# Nanobody design review: a YbjN domain-containing protein

The binder covers a mixed surface of strands, loops and helices on a YbjN domain-containing protein from a Chloroflexota bacterium. Aromatic and aliphatic side chains lie there among both acidic and basic ones.

Target sequence: MSKLDPFLEHLRFLGYEVQPDEQYVRAYHPTRWNLLVREFRGGVLFTTFLGGSAYAKQHPEAYLALINALNRGATVARFYADKDNDLVMEAYWPGPYDRESFAQFMDLWDEDTREHLVQQRDAPRFFE

Starting nanobody, 118 residues: QVQLQESGGGLVQAGGSLRLSCAASGTLPRFDYVGWYRQAPGKERELVAGINSIGLTSYADSVKSRFTISRDNAKNTVYLQMNSLKPEDTAVYYCAASENLARRGFYWGQGTQVTVSS

A model of the two together, with the target as the first chain:
């Protein structure tokens, strides 16, 4: 049985449609961020990508200030822009699955990546 | 194969309304972003409105408060409600979607003509 299996079952319980791929799993949700899930360094890595807009390219200082604010407010997630100016949001789970702890982790992930993002000034203009 | 199909274009008088629809093959939640773009003759294609998978929306300044983008996952459809239409809104309107986890770039529809007469 894969190390991922209990995490994937929990994601299905939350309403994700889980689809395996060659090296990782894609999890889709109608109202939550879609997730890339993979084993990484003995634990589990959860990643979401947002496309950086033309506005983000035209306002690099404001974009970096937004990313810094997201990191400062985050509990479990980290945020950075890649070489194409896309936002990477990700969090690492180092240990074995635990139902209650993972439920709390997913709540904090949603808070870090969704609730805090929508609170940022002009946030929708930076992403596509 | 991903396919996007626009509908709802046509001829309308200034001040009128139209609702454009973008129907996606497969399941809409796989698209992290869906946008409406438009191109008038002799002009570059421009973003009109976009919506992401959590429902955040963005608008071009020229259409803000007049146009509304919305998403219906059960119907695999994204809508653009266009109110208070002006002759300068005349263009071909395109639906585009991205599947960011697949890192495959944008898929484009064929476009639907909107013509606003004065």

Numbering runs sequentially along each chain and follows no antibody scheme. All structures and outcomes here are computed predictions, untested by experiment.

In the starting model, CDR1 lies against target Y28, P30 and N34 and also reaches E17 and E128. CDR2 covers target W33 and the helical residues R114, V118 and P124, while CDR3 rests on the strands around target F49. Each trial modifies the best design so far.

## Trial 1: R30K and T57R

R30K with T57R leaves the nanobody a far weaker predicted binder. In CDR1, R30 forms a salt bridge with target E17 and lies against target Y28, while T57 in CDR2 only grazes target P124. The variant cannot be placed reliably. Lysine keeps the charge but lacks the flat guanidinium group that may suit Y28, although the bulky new arginine at 57 could equally be responsible. Neither replacement is kept.

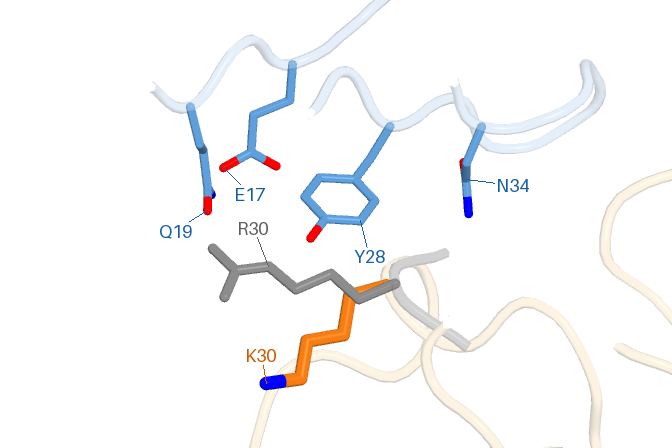
R30K on the earlier design's pose near target E17, Y28 and N34, with the old side chain gray, the new one orange and target residues blue. Throughout, dashed lines are the polar contacts of just the one model drawn; the text counts only contacts that most of the models share.

## Trial 2: L101E

The change is L101E, and the predicted hold on the target is far looser. L101 in CDR3 nestles among target R26, N34, L35 and F49. With glutamate there, no dependable pose emerges. Burying a carboxylate against leucine and phenylalanine probably costs more than the nearby arginine can repay, and L101 stays.

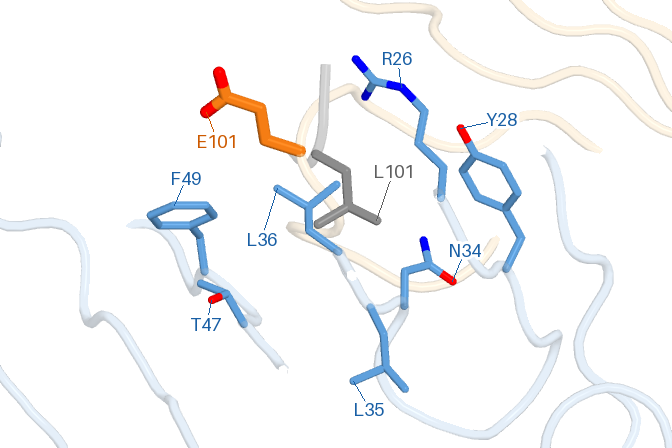
L101E with target R26, Y28, N34, L35, L36 and F49.

## Trial 3: D32E and S53A

In the presence of D32E and S53A, modelled binding appears greatly diminished. Binder D32 in CDR1 hydrogen-bonds to target N34, and S53 in CDR2 skims the target loop from P30 to W33. The variant's placement is uncertain. Glutamate's extra methylene may push the carboxylate past its partner, but the loss of the serine hydroxyl is not tested separately. Both are dropped.

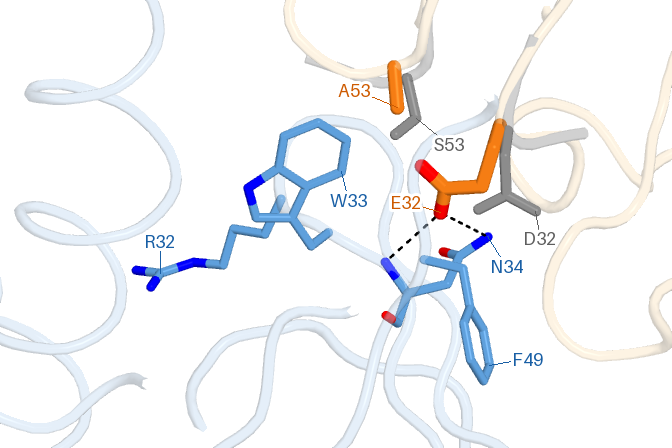
D32E and S53A with target R32, W33, N34 and F49.

## Trial 4: N52S

N52S makes the nanobody a stronger binder in the prediction. This CDR2 position rests against target W33 both before and after, so the contacts do not explain the gain. The asparagine amide may simply be a poor fit beside the indole ring. S52 is carried forward.

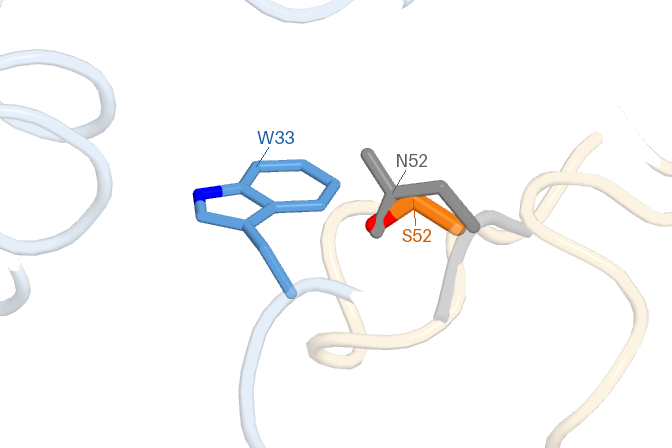
N52S beside target W33.

## Trial 5: I54S and R103G

With I54S and R103G, the computed grip is much looser. I54 in CDR2 lies against target R32, W33 and R114. R103 in CDR3, paired with target D82 at the start, has no consistent partner in the best design so far. The variant finds no convincing pose. Losing isoleucine's nonpolar surface is a plausible cause, though glycine may also make CDR3 more flexible. The N52S design stands.

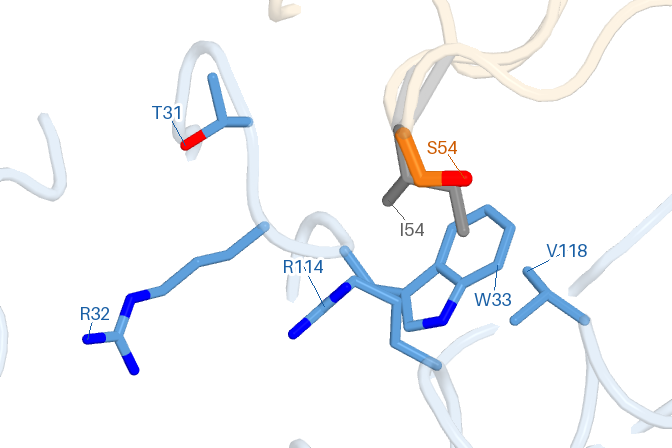
I54S on the earlier design's pose, near target R32, W33, R114 and V118.

## Trial 6: S52F and N100Y

With S52F and N100Y present, predicted binding appears enhanced. Where S52 meets only target W33, F52 also reaches L50, F127 and E128. In CDR3, Y100 gives up asparagine's hydrogen bond to the backbone of target F49 but still lies against that residue, and it adds packing and a hydrogen bond with target D86.

Elsewhere, binder Y37 gains a hydrogen bond to target E128, binder E99 meets target Y28, and the backbone of binder L101 bonds to target R26. The rings plausibly fill space that the small polar residues leave open, though their shares cannot be separated here. Both are carried forward.

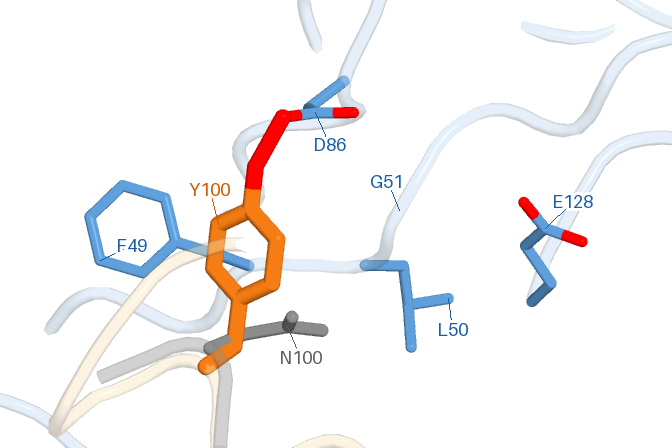
N100Y with target F49, L50, G51 and D86.

## Trial 7: Y33E

Y33E leaves a binder that is expected to be much weaker. Y33 in CDR1 leans on E128, the target's last residue, and the variant has no trustworthy pose. The replacement removes a ring and would bring two negative charges together, so lost packing and repulsion are both likely contributors. Y33 stays.

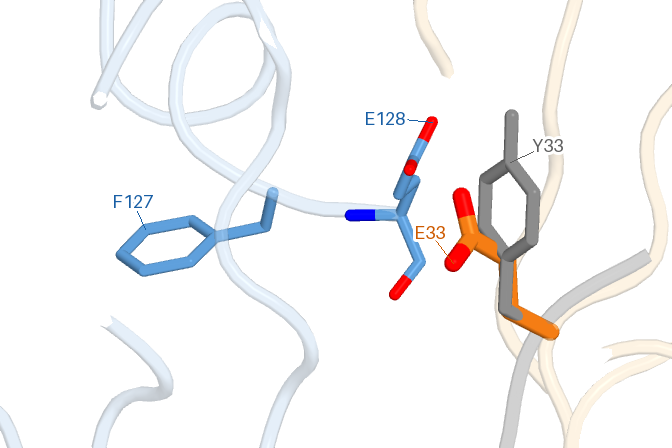
Y33E on the earlier design's pose, beside target F127 and E128.

## Trial 8: P29F and A102R

The replacements are P29F and A102R, and the modelled hold is tighter. In CDR1, P29 touches target P30, whereas F29 spreads across target Y28, H29 and P30 and keeps the backbone hydrogen bond to N34. In CDR3, A102 hardly reaches target R26, while R102 lies along it and hydrogen-bonds to target Q19.

The added contacts apparently outweigh the cost of bringing two arginines close together, but neither replacement can be credited alone. Both join the best design so far.

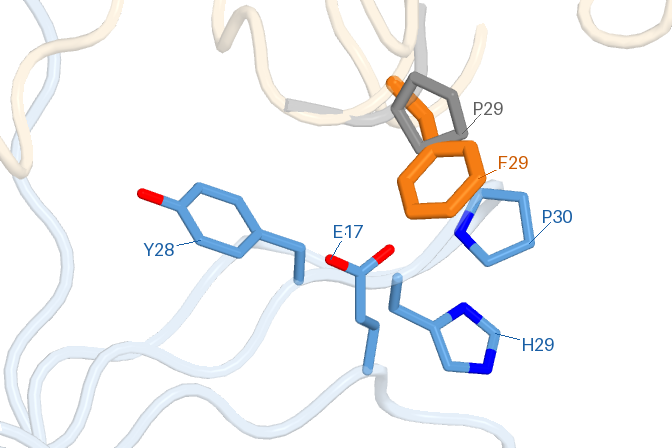
P29F with target E17, Y28, H29 and P30.

## Trial 9: F52N

In the presence of F52N, computed binding appears sharply diminished. In the best design so far, F52 sits among target W33, P124, F127 and E128. Restoring the starting asparagine leaves no reliable pose. This single replacement supports a role for the ring in filling a largely nonpolar site. Size cannot be the whole explanation, since the smaller serine also outperforms asparagine in trial 4. F52 is retained.

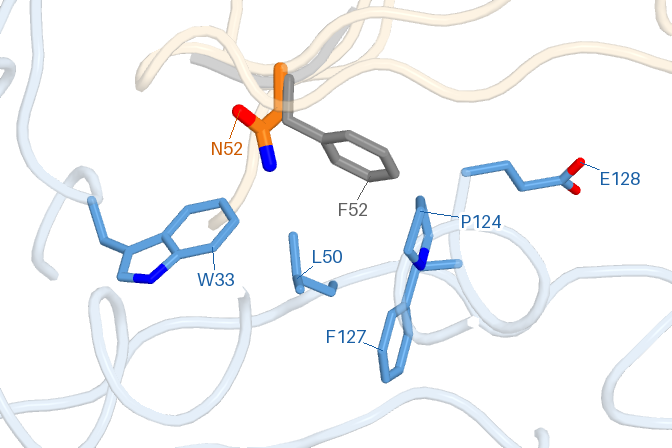
F52N on the earlier design's pose, among target W33, L50, P124, F127 and E128.

## Trial 10: S53I and Y100L

S53I with Y100L leaves the nanobody about as good a binder in the model. I53 settles against target P30 and W33, which serine only brushes. L100 keeps contact with target F49 and L50 but loses G51 and the hydrogen bond to D86. The salt bridge from binder R30 to target E17 also disappears. Gains may offset losses, or these contacts may each matter little. The pair is not adopted.

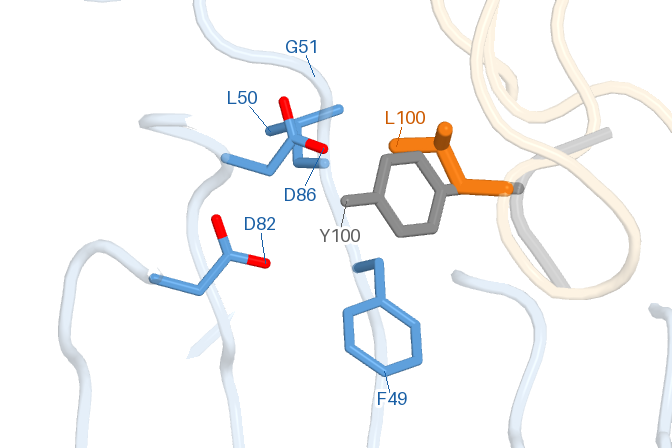
Y100L with target F49, L50, G51 and D86.

## Trial 11: I54L

After I54L, the predicted hold is far looser. The nanobody adopts a different pose, in which position 54 leaves target R32, W33 and R114 and only grazes Q19, D21 and R26. Leucine matches isoleucine in size and is similarly nonpolar, which suggests that the original site depends on isoleucine's shape, branched close to the backbone. I54 stays.

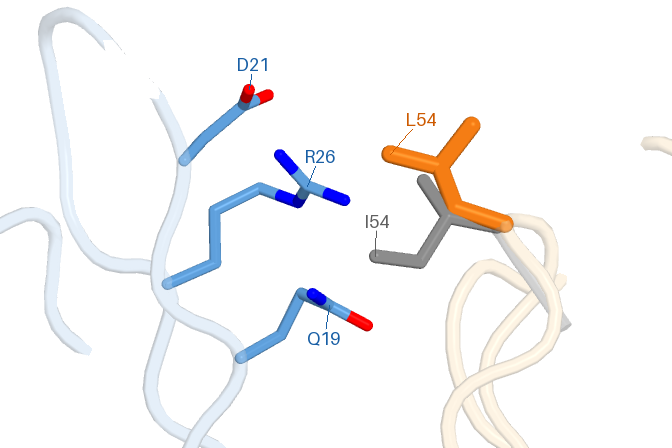
I54L near target Q19, D21 and R26, with the earlier binder overlaid on the variant.

## Trial 12: F29W and I54T

With F29W and I54T in place, modelled binding appears greatly reduced. The pose changes again. W29 has no stable contact, where F29 covers target Y28, H29 and P30. T54 leaves the site around target W33 to touch and hydrogen-bond with target Q19. Threonine keeps isoleucine's branching but is smaller and more polar, and tryptophan may be too large. Trial 11 makes position 54 a reasonable suspect without clearing W29. Both are dropped.

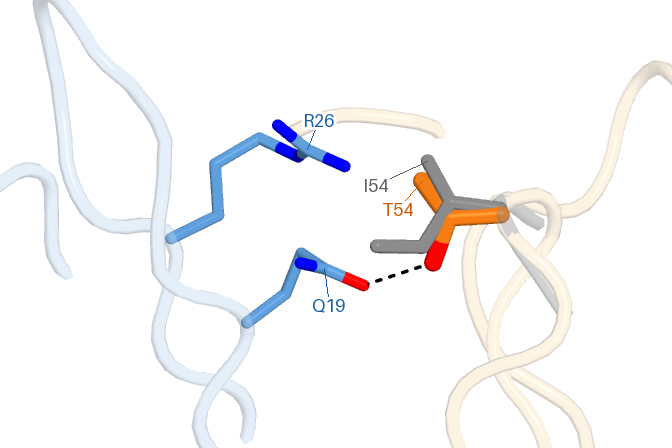
I54T near target Q19 and R26, with the earlier binder overlaid on the variant.

## Trial 13: R30N and R104N

R30N and R104N leave a far weaker predicted binder. In the best design so far, R30 engages target E17, Y28 and N34, and R104 in CDR3 forms salt bridges with target D82, D84 and D86. The variant docks differently: N30 has no lasting partner, while N104 touches target W33 and hydrogen-bonds to T48 and the F49 backbone. Removing positive charge opposite two acidic sites probably explains the loss, in unknown proportions. Both arginines stay.

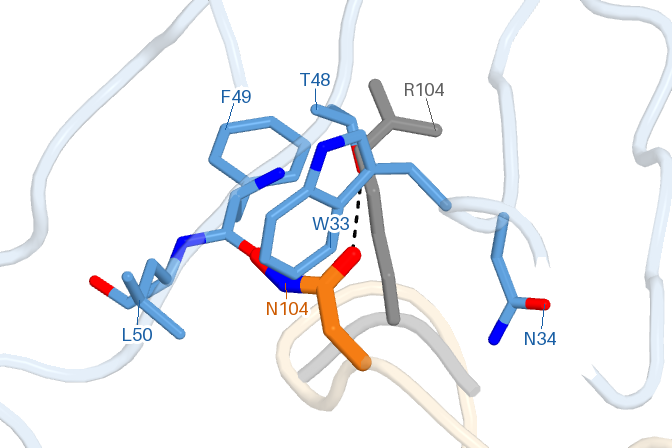
R104N near target W33, T48 and F49, with the earlier binder overlaid on the variant.

## Trial 14: F29Y

The change is F29Y, and the computed hold is neither appreciably tighter nor looser. Tyrosine covers target Y28, H29 and P30 as phenylalanine does, with the same backbone hydrogen bond to N34. The shared ring seems to do the work, with little effect from the hydroxyl. F29 remains.

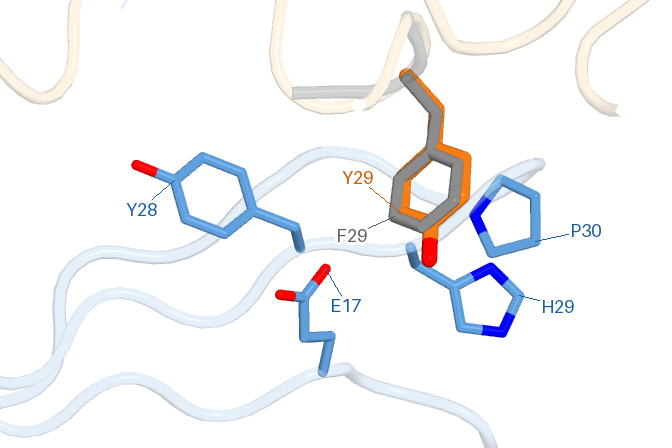
F29Y with target E17, Y28, H29 and P30.

## Trial 15: L101R

In the presence of L101R, predicted binding appears much diminished. L101 contacts target R26, Y28, N34, L35, L36 and F49, and its backbone bonds to R26. In an altered pose, R101 keeps only F49 and forms salt bridges with target D82 and D86. Taken with L101E, this suggests that the site suits a nonpolar side chain over either charge. It also shows that new salt bridges need not mean a better design. L101 is kept.

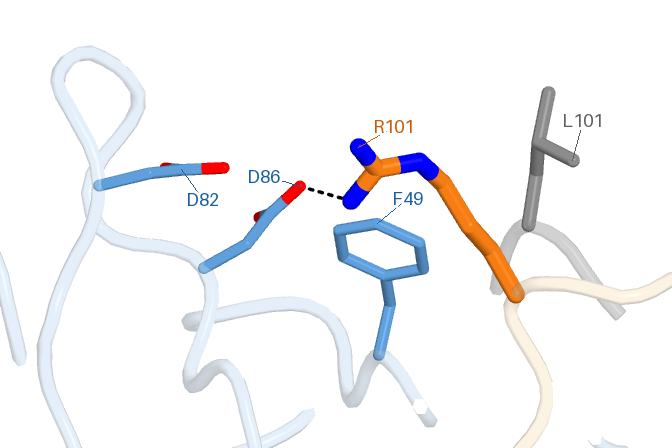
L101R near target F49, D82 and D86, with the earlier binder overlaid on the variant.

## The resulting design: P29F, N52F, N100Y and A102R

The overall best is the design from trial 8. It is predicted to bind far better than the starting nanobody, and its interface is modelled with confidence.

Final sequence: QVQLQESGGGLVQAGGSLRLSCAASGTLFRFDYVGWYRQAPGKERELVAGIFSIGLTSYADSVKSRFTISRDNAKNTVYLQMNSLKPEDTAVYYCAASEYLRRRGFYWGQGTQVTVSS

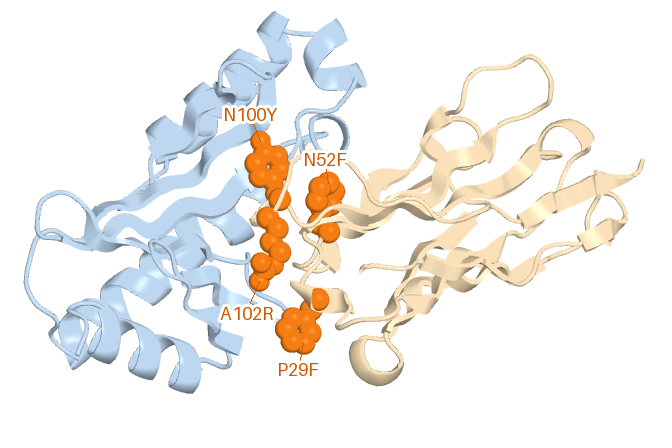
The whole final complex, with the target pale blue, the binder pale orange and side chains that differ from the start as orange spheres.

## What this target wants from a binder

The predictions favor well-fitted nonpolar and aromatic side chains at four binder positions, each supported by a single replacement. These are phenylalanine at 52 against target W33 and F127, isoleucine at 54 against target R32, W33 and R114, leucine at 101 by target L35 and F49, and tyrosine at 33 against target E128.

Evidence from paired replacements is less direct. It favors a ring at binder position 29, where phenylalanine and tyrosine then fare alike, along with tyrosine at 100, although leucine is tolerated together with S53I. It also favors binder D32 facing target N34, and arginines at 30, 102 and 104 facing target E17, Q19 and the D82, D84 and D86 cluster, respectively. The framework contacts from binder Y37, D61 and R71 to target E128, R125 and P30 remain unprobed.

The predictions argue against either charge at binder position 101, glutamate at 33, asparagine at 52, and removing the arginines at 30 and 104 together. They also counsel caution at 54, where even leucine is expected to weaken binding greatly.